A helical minibinder against Weissella shikimate kinase

The starting design is a 63-residue minibinder that lays its second and third helices against a mostly helical surface of shikimate kinase from Weissella. All structures and outcomes here are computed predictions of the interface, and none has been tested by experiment.

Target sequence: MKTAVLIGFMGAGKTTVGHELAELLGLPLIDTDKEIIRRTGQTPGEIFATAGEASFRELEYTVLRDVIHKGGVIATGGGIVETPGNIQLLSEAGVPVYYLSGSFGQTLERLADDDTRPILRTKTLLEVAALWRSRLPKYDAAATTTVQTDGKTPRDIARLIQIAFEG

Starting design: DILEILKIIFEKLDEKELRELIKAVVKALDRADERGDEEMERFLLQVFQLLFEAYSEAKRRRR

The predicted pose of the binder on its target:
């Protein structure tokens, strides 16, 4: 069974594009954050609060390692590239890794519309901008293909990835 | 203080008007980033913060 991995900053549309892509390819969707919830009974935010970021990153690595070769569309968390071991797993897996790359402005626009992501309520915009910029080279290091998302719907993005994946 | 004037204006706008302004401001932010205009970028981030706060409040009032 074939595998496609989606990476990108929060608000890049990984889950929504992942759902559309999985449908187009006839593959299951695996969301690494949902898998962490399934295994622990806790959300990422709860794990950060109770056990700390390092504990969350260890779980994230373990989940990615476990699912990377299962087949399907894998939607990852925005911080998955913060762990060098994850970047190495993605690089060495021999599966396509699609970076959903958008401008900071369009990222902010998507975050403003997304009531499920509280980052704009917990960080200043300068902190979000700094985080976004710090992750750009990490996504570049992990990706096999960069997909420009600006001005495109999740379905448009999924169809572009489908063409690249099947080509 | 231009930011205080903008805050007052944004608080009087409805959800649709605020969403259109967010769209315009993020386009301007991307242009400032492309030009390397750091001063304009900082200003536009401040404007976006005020818009986001007003937009979030307007969405709550629809319930």
């Amino acid at each position: 069974m074939k595998t496609a991995v989606l990476i990108g900053f929060m608000g890049a549309g990984k889950t929504t594009v992942g759902h559309e892509l999985a449908e187009l390819l006839g593959l299951p969707l695996i969301d690494t954050d949902k898998e962490i919830i399934r295994r622990t009974g806790q959300t990422p935010g709860e794990i950060f609060a109770t056990a700390g970021e390092a504990s969350f990153r260890e779980l994230e690595y373990t989940v990615l390692r476990d699912v990377i070769h299962k087949g399907g569309v894998i939607a990852t968390g925005g911080g998955i590239v913060e762990t060098p071991g994850n970047i190495q797993l993605l690089s060495e897996a021999g599966v396509p890794v699609y970076y959903l790359s958008g401008s900071f402005g369009q990222t902010l626009e998507r975050l403003a519309d997304d009531d499920t992501r509280p980052i704009l309520r917990t960080k200043t915009l300068l902190e979000v901008a700094a985080l976004w910029r710090s992750r750009l080279p990490k996504y570049d290091a992990a990706a096999t293909t960069t997909v420009q998302t600006d001005g495109k719907t999740p379905r448009d993005i999924a169809r572009l990835i489908q063409i690249a994946f099947e080509g | 203080d231009i930011l205080e004037i903008l805050k007052i204006i944004f608080e009087k706008l409805d959800e649709k008007e605020l969403r259109e302004l967010i769209k315009a401001v993020v386009k301007a932010l991307d242009r400032a980033d492309e030009r390397g205009d750091e001063e304009m970028e900082r200003f536009l981030l401040q404007v976006f913060q005020l818009l986001f706060e007003a937009y979030s409040e307007a969405k709550r009032r629809r319930r």

From the binder's second helix, R19, V26 and D30 follow the target from D113 back to S103, while L29 rests on target F104. From the third, L45, F48, Q49 and F52 cover a patch formed by target L108, A112, L120 and L125. At one end, binder D33 and E41 pair with target R133; at the other, binder Y55 and K59 reach target D113 and D115.

Every mutation is in the binder. Each trial is compared with the parent sequence, the best design so far, which changes only when a variant beats it.

1. Binder Y55 hydrogen-bonds to target D113. What does Y55M do? It is predicted to destabilize the complex greatly, and the variant has no reliable placement on the target. Methionine has neither the hydroxyl that serves D113 nor the rigid ring that holds it there, and either loss may matter.

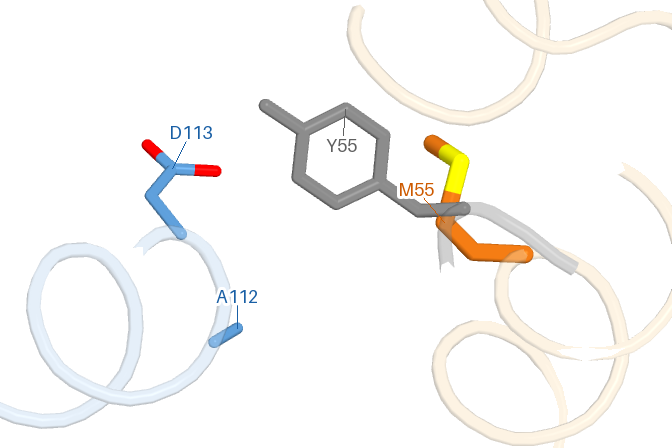
Y55M beside target A112 and D113, with the old side chain in gray, the new one in orange and target residues in blue. The close-ups each come from a single predicted structure, whose polar contacts are dashed; a bond that most other predictions lack is treated as absent in the text.

2. Binder F48 lies against target L108 and L125, and Y55 bonds to D113. How do F48Y and Y55L fare together? The modelled interface deteriorates, and the binder's position becomes uncertain. Leucine, like methionine, cannot donate a hydrogen bond to D113, which makes Y55L a suspect, though this pair cannot separate the two effects.

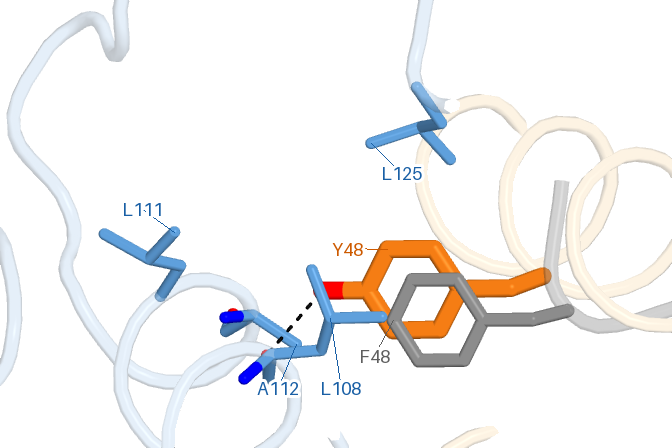
F48Y with target L108, L111, A112 and L125.

3. Binder L45 touches target L125, and F52 covers A112 and L120. What follows from L45V with F52W? The pair is predicted to destabilize the complex. V45 reaches target F104, L125 and L126, and binder D33 gains contact with W132, but W52 trades L120 for D113. Binder R19 also loses its salt bridges to E109 and D113, perhaps because the larger ring crowds that area.

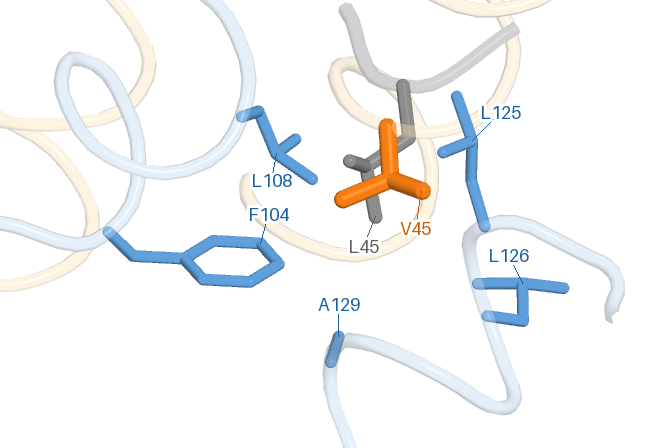
L45V among target F104, L108, L125, L126 and A129.

4. Binder K59 forms a salt bridge with target D115 and a hydrogen bond to the backbone of A112. Can K59H do the same work? The modelled interface deteriorates sharply, leaving no trustworthy pose. Histidine is shorter than lysine and mostly uncharged at neutral pH, so it probably cannot satisfy both partners.

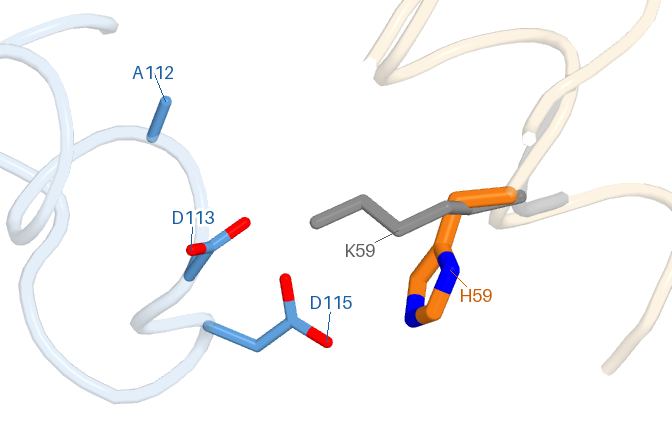
K59H, laid onto the parent's pose, near target A112, D113 and D115.

5. Binder E41 forms a salt bridge with target R133. What happens with E41A? The mutation is predicted to stabilize the complex, and it joins the parent sequence. A41 makes no lasting contact with the target, so the gain presumably comes from removing the glutamate. With binder D33 already pairing with R133, another carboxylate may cost more in lost hydration than it repays.

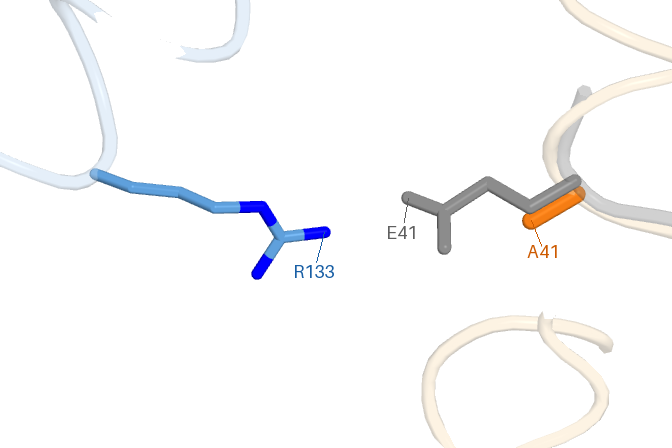
E41A beside target R133.

6. In the new parent sequence, binder L45 only grazes target F104, L108, L125 and L126. What does L45V do alone? It is predicted to destabilize the complex severely, and no dependable pose emerges. Such light contacts do not explain so large a loss, especially as valine can reach this patch in trial 3. Its weaker preference for helices may contribute to both results.

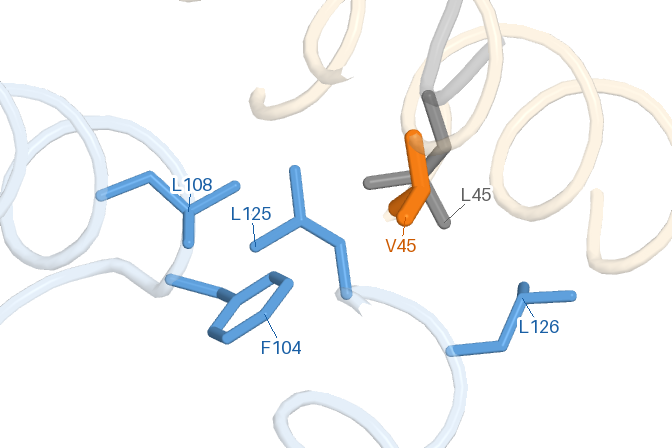
L45V facing target F104, L108, L125 and L126.

7. Binder R19 forms salt bridges with target E109 and D113, while V26 sits against G105 and E109. What is the effect of R19G with V26K? The modelled interface deteriorates greatly, and the binder cannot be placed with confidence. Glycine gives up the salt bridges and tends to loosen a helix, while lysine brings a long, charged chain close to the target's backbone. Either could be responsible.

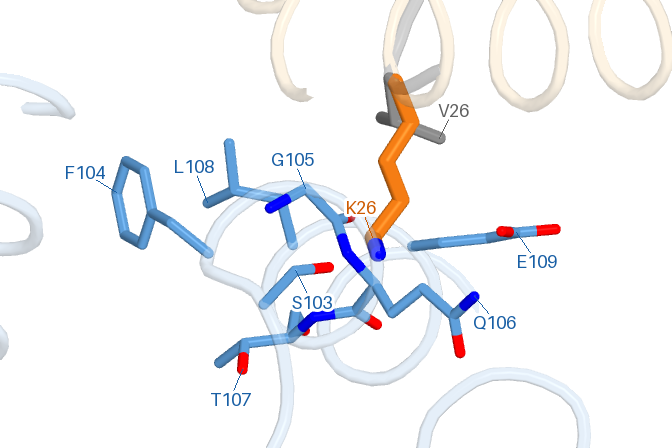
V26K, laid onto the parent's pose, along target residues S103 to E109.

8. Binder F48 now touches target L108, L120 and L125. How does F48Y fare by itself? The modelled interface is essentially unchanged, so the parent sequence keeps F48. Y48 hydrogen-bonds to the backbone of L108 and lies against L108, A112 and L125, and binder I22 and Y55 also pick up A112. These gains may simply offset the lost L120 contact and the cost of burying a hydroxyl.

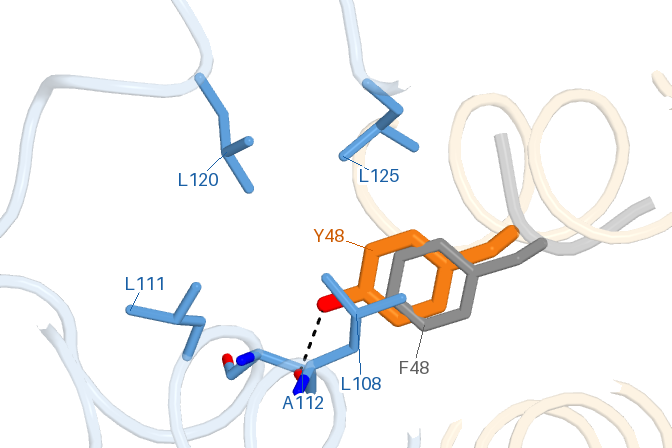
F48Y among target L108, L111, A112, L120 and L125.

9. Binder D14 lies in a loop with no persistent target contact, whereas D30 hydrogen-bonds to target S103 and the backbone of G105. What comes of D14N with D30N? Together they are predicted to destabilize the complex greatly, with no settled pose. Both remove a negative charge, but D30N is the likelier cause because it alters a group that bonds to the target.

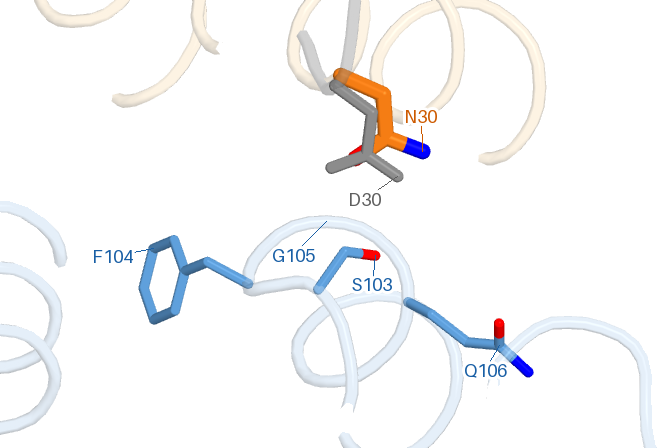
D30N beside target S103, F104, G105 and Q106.

10. Binder V26 rests on target G105 and E109, and F48 on the leucine patch. How does the complex respond to V26L with F48Y? Its modelled interface deteriorates markedly, and the binder's placement is unreliable. F48Y alone is neutral in this parent, so suspicion falls on V26L. Glycine has no side chain, letting the helices approach closely, and leucine may be too long for the gap.

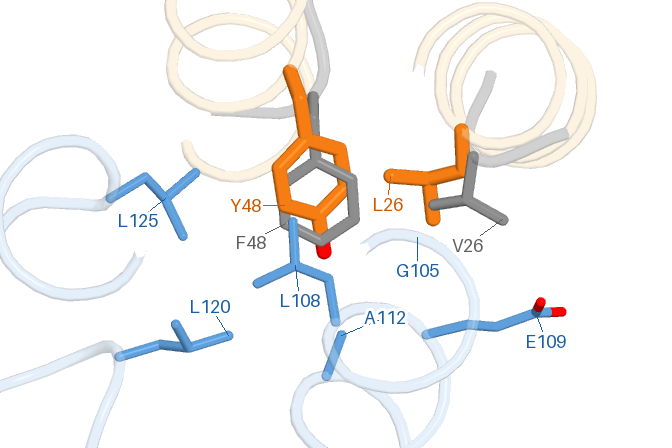
F48Y and V26L with target G105, L108, E109, A112, L120 and L125.

11. Binder V26 and D30, one helical turn apart, both meet target G105, with V26 also touching E109 and D30 bonding to S103. What about V26L with D30N? A large destabilization is predicted, with no credible pose. Each mutation has already appeared in a losing pair, and this combination cannot divide the blame.

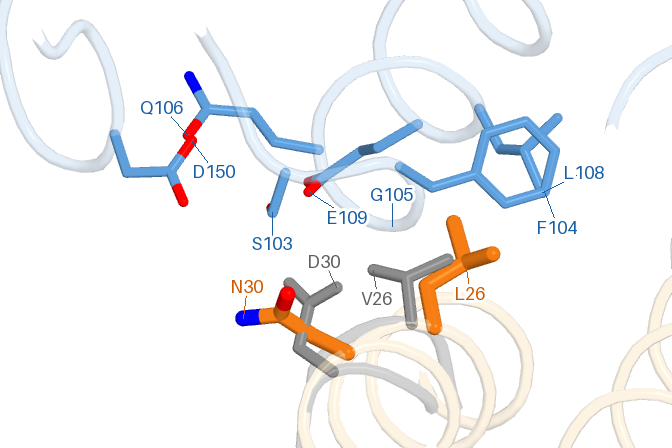
D30N and V26L near target S103, G105, E109 and D150.

12. What does D30N do alone, at the binder residue that bonds to target S103 and the G105 backbone? The modelled interface deteriorates greatly, and the pose is again in doubt. This mutation is therefore enough to account for trials 9 and 11. Target G105 lies at the start of a helix, where exposed backbone NH groups favor a negative charge. Asparagine has nearly the same shape as aspartate, but it is neutral and probably caps that helix less well.

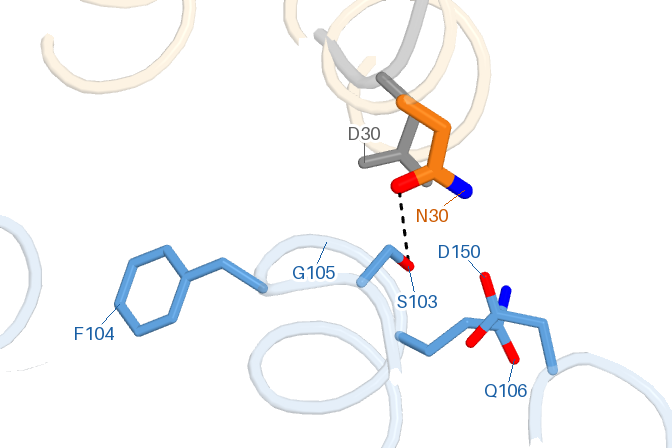
D30N with target S103, F104, G105, Q106 and D150.

13. Binder Q49 leans on target L125. How does Q49M compare? It is predicted to destabilize the complex strongly, and the variant finds no convincing position. The contacts offer no explanation, since methionine would seem a natural neighbor for leucine. Glutamine's polar tip may suit a partly exposed position, but that is conjecture.

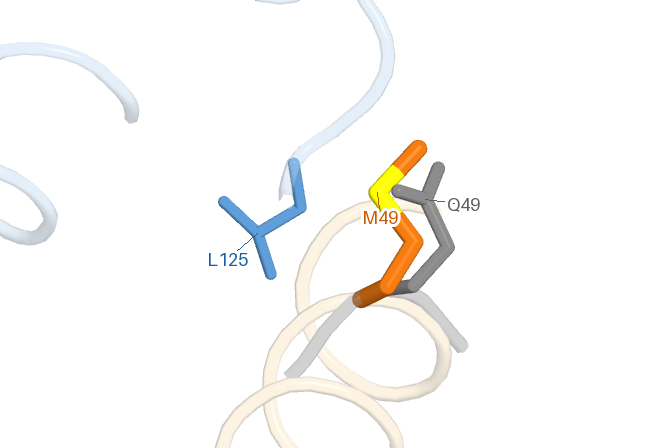
Q49M next to target L125.

14. Binder K23 just brushes target E109, and D33 forms a salt bridge with R133. What changes with K23A and D33Q? The predicted stability of the complex stays about level, and neither mutation is kept. A23 still brushes E109, Q33 rests on target F104 in place of the salt bridge, and binder F48 gains A112. The K23 side chain and the D33 charge both appear dispensable here, although opposing effects could cancel.

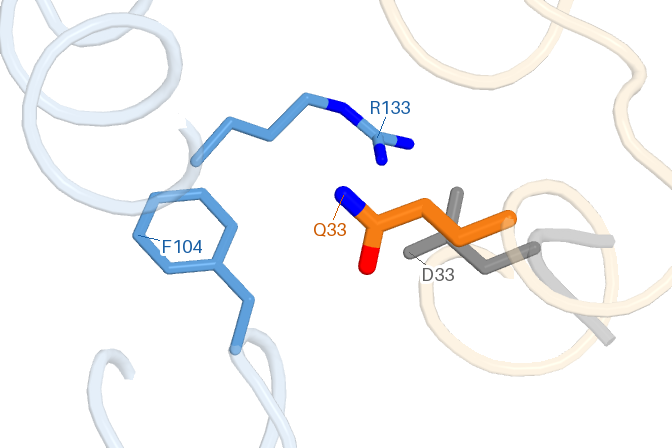
D33Q with target F104 and R133.

15. Binder A41 has no lasting target contact, and F48 touches L108, L120 and L125. What results from A41F with F48Y? The modelled interface improves greatly, and both mutations enter the parent sequence. F41 nestles against target F104, A129 and R133, while Y48 bonds to the L108 backbone and touches L108 and L125. Binder I22 gains A112 and D33 gains W132, though D30 now lies near the like-charged target D150. Since F48Y alone is neutral, the gain probably comes from F41 filling a largely nonpolar space, with any help from Y48 unresolved.

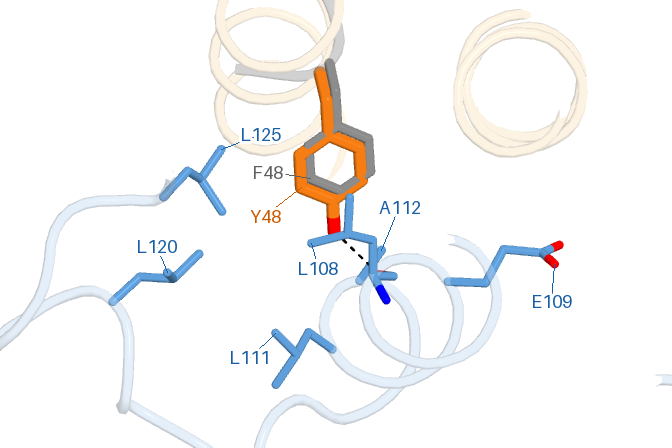
F48Y with target L108, E109, L111, A112, L120 and L125.

16. Binder F52 covers target A112 and L120, and K59 engages D115 and the A112 backbone. How do F52R and K59R perform? They are predicted to destabilize the complex, and the parent sequence stands. R52 forms salt bridges with target E109 and D113, and binder Y48 also reaches E109, but R19 loses both acids and R59 holds no stable contact. The new arginine at 52 seems merely to take over R19's partners while giving up nonpolar packing, though K59R may share the blame.

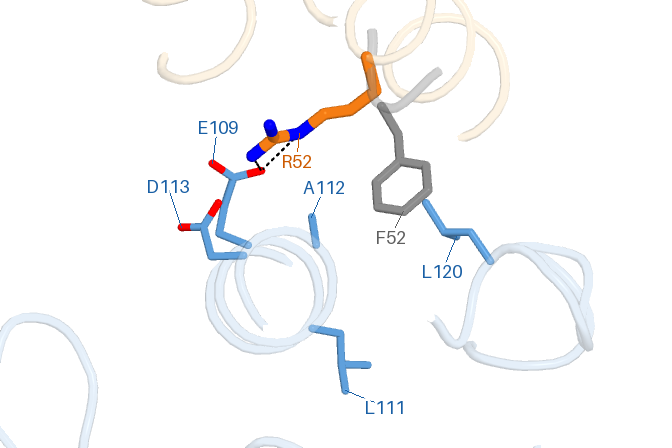
F52R near target E109, L111, A112, D113 and L120.

17. Binder F41 sits against target F104, A129 and R133. What does F41E, a return to the starting residue, do? The modelled interface deteriorates sharply. E41 pairs with R133, but the ring's packing disappears, as do binder E38's salt bridge to R133 and D33's contact with W132. Along with trials 5 and 15, this suggests that the site rewards nonpolar bulk far more than a complementary charge.

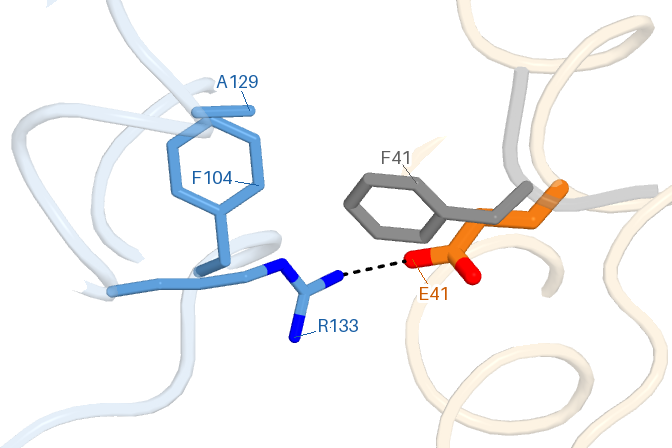
F41E among target F104, A129 and R133.

18. Binder D33 touches target W132 and pairs with R133, while F52 covers A112 and L120. What happens with D33N and F52Q? The pair is predicted to destabilize the complex and is not kept. N33 hydrogen-bonds to R133, Q52 and Y48 to E109, and D30 to the F104 backbone, while L45 gains F104. However, binder R19 loses its packing on E109 and its salt bridge to D113, and I22 leaves A112. Because trial 14 tolerates a neutral residue at 33, losing the F52 ring is the likelier cause.

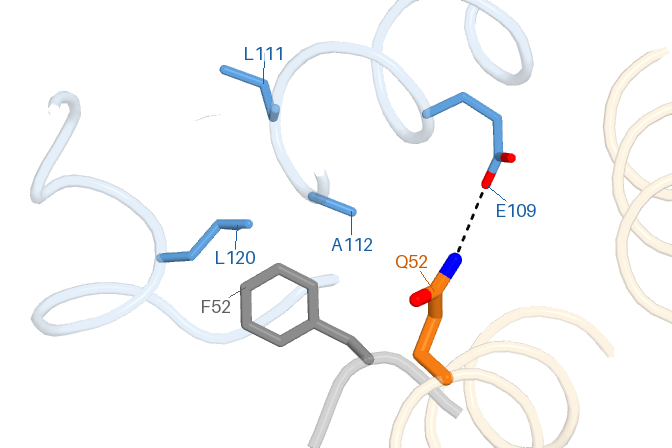
F52Q near target E109, L111, A112 and L120.

The best design overall comes from trial 15. It differs from the start by E41F, reached through alanine, and F48Y. Its interface is modelled with confidence, and the complex is predicted to be far more stable than the starting one.

Final design: DILEILKIIFEKLDEKELRELIKAVVKALDRADERGDEEMFRFLLQVYQLLFEAYSEAKRRRR

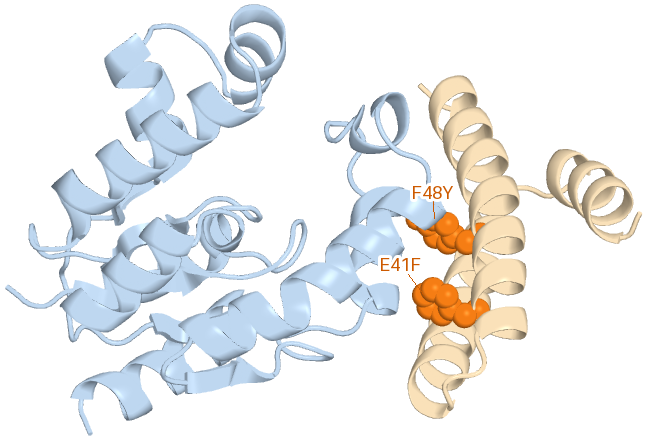
The final complex, with the target in pale blue, the binder in pale orange and the side chains changed by E41F and F48Y as orange spheres.

Against this target, the predictions favor a nonpolar center with well-placed polar groups around it. Binder position 41 does best with an aromatic ring against target F104, A129 and R133. The patch around target L108, A112, L120 and L125 suits leucine at binder position 45, phenylalanine or tyrosine at 48 and, apparently, phenylalanine at 52, with glutamine alongside at 49. Binder position 26 seems to need a compact side chain such as valine opposite target G105.

Among the polar positions, the predictions favor aspartate at 30 for target S103 and the G105 backbone, tyrosine at 55 near A112 and D113, and lysine at 59 for D115. Binder R19 also looks worth keeping for E109 and D113, though it is never changed alone, while positions 23 and 33 appear more forgiving.

The changes to avoid are a carboxylate at 41, a neutral amide at 30, valine at 45, methionine at 49 or 55, histidine at 59 and, on the evidence of paired mutations, longer side chains at 26 or replacements at 52 that disturb R19. An added salt bridge or hydrogen bond is not enough to improve the modelled interface when it displaces nonpolar packing or takes another residue's partner.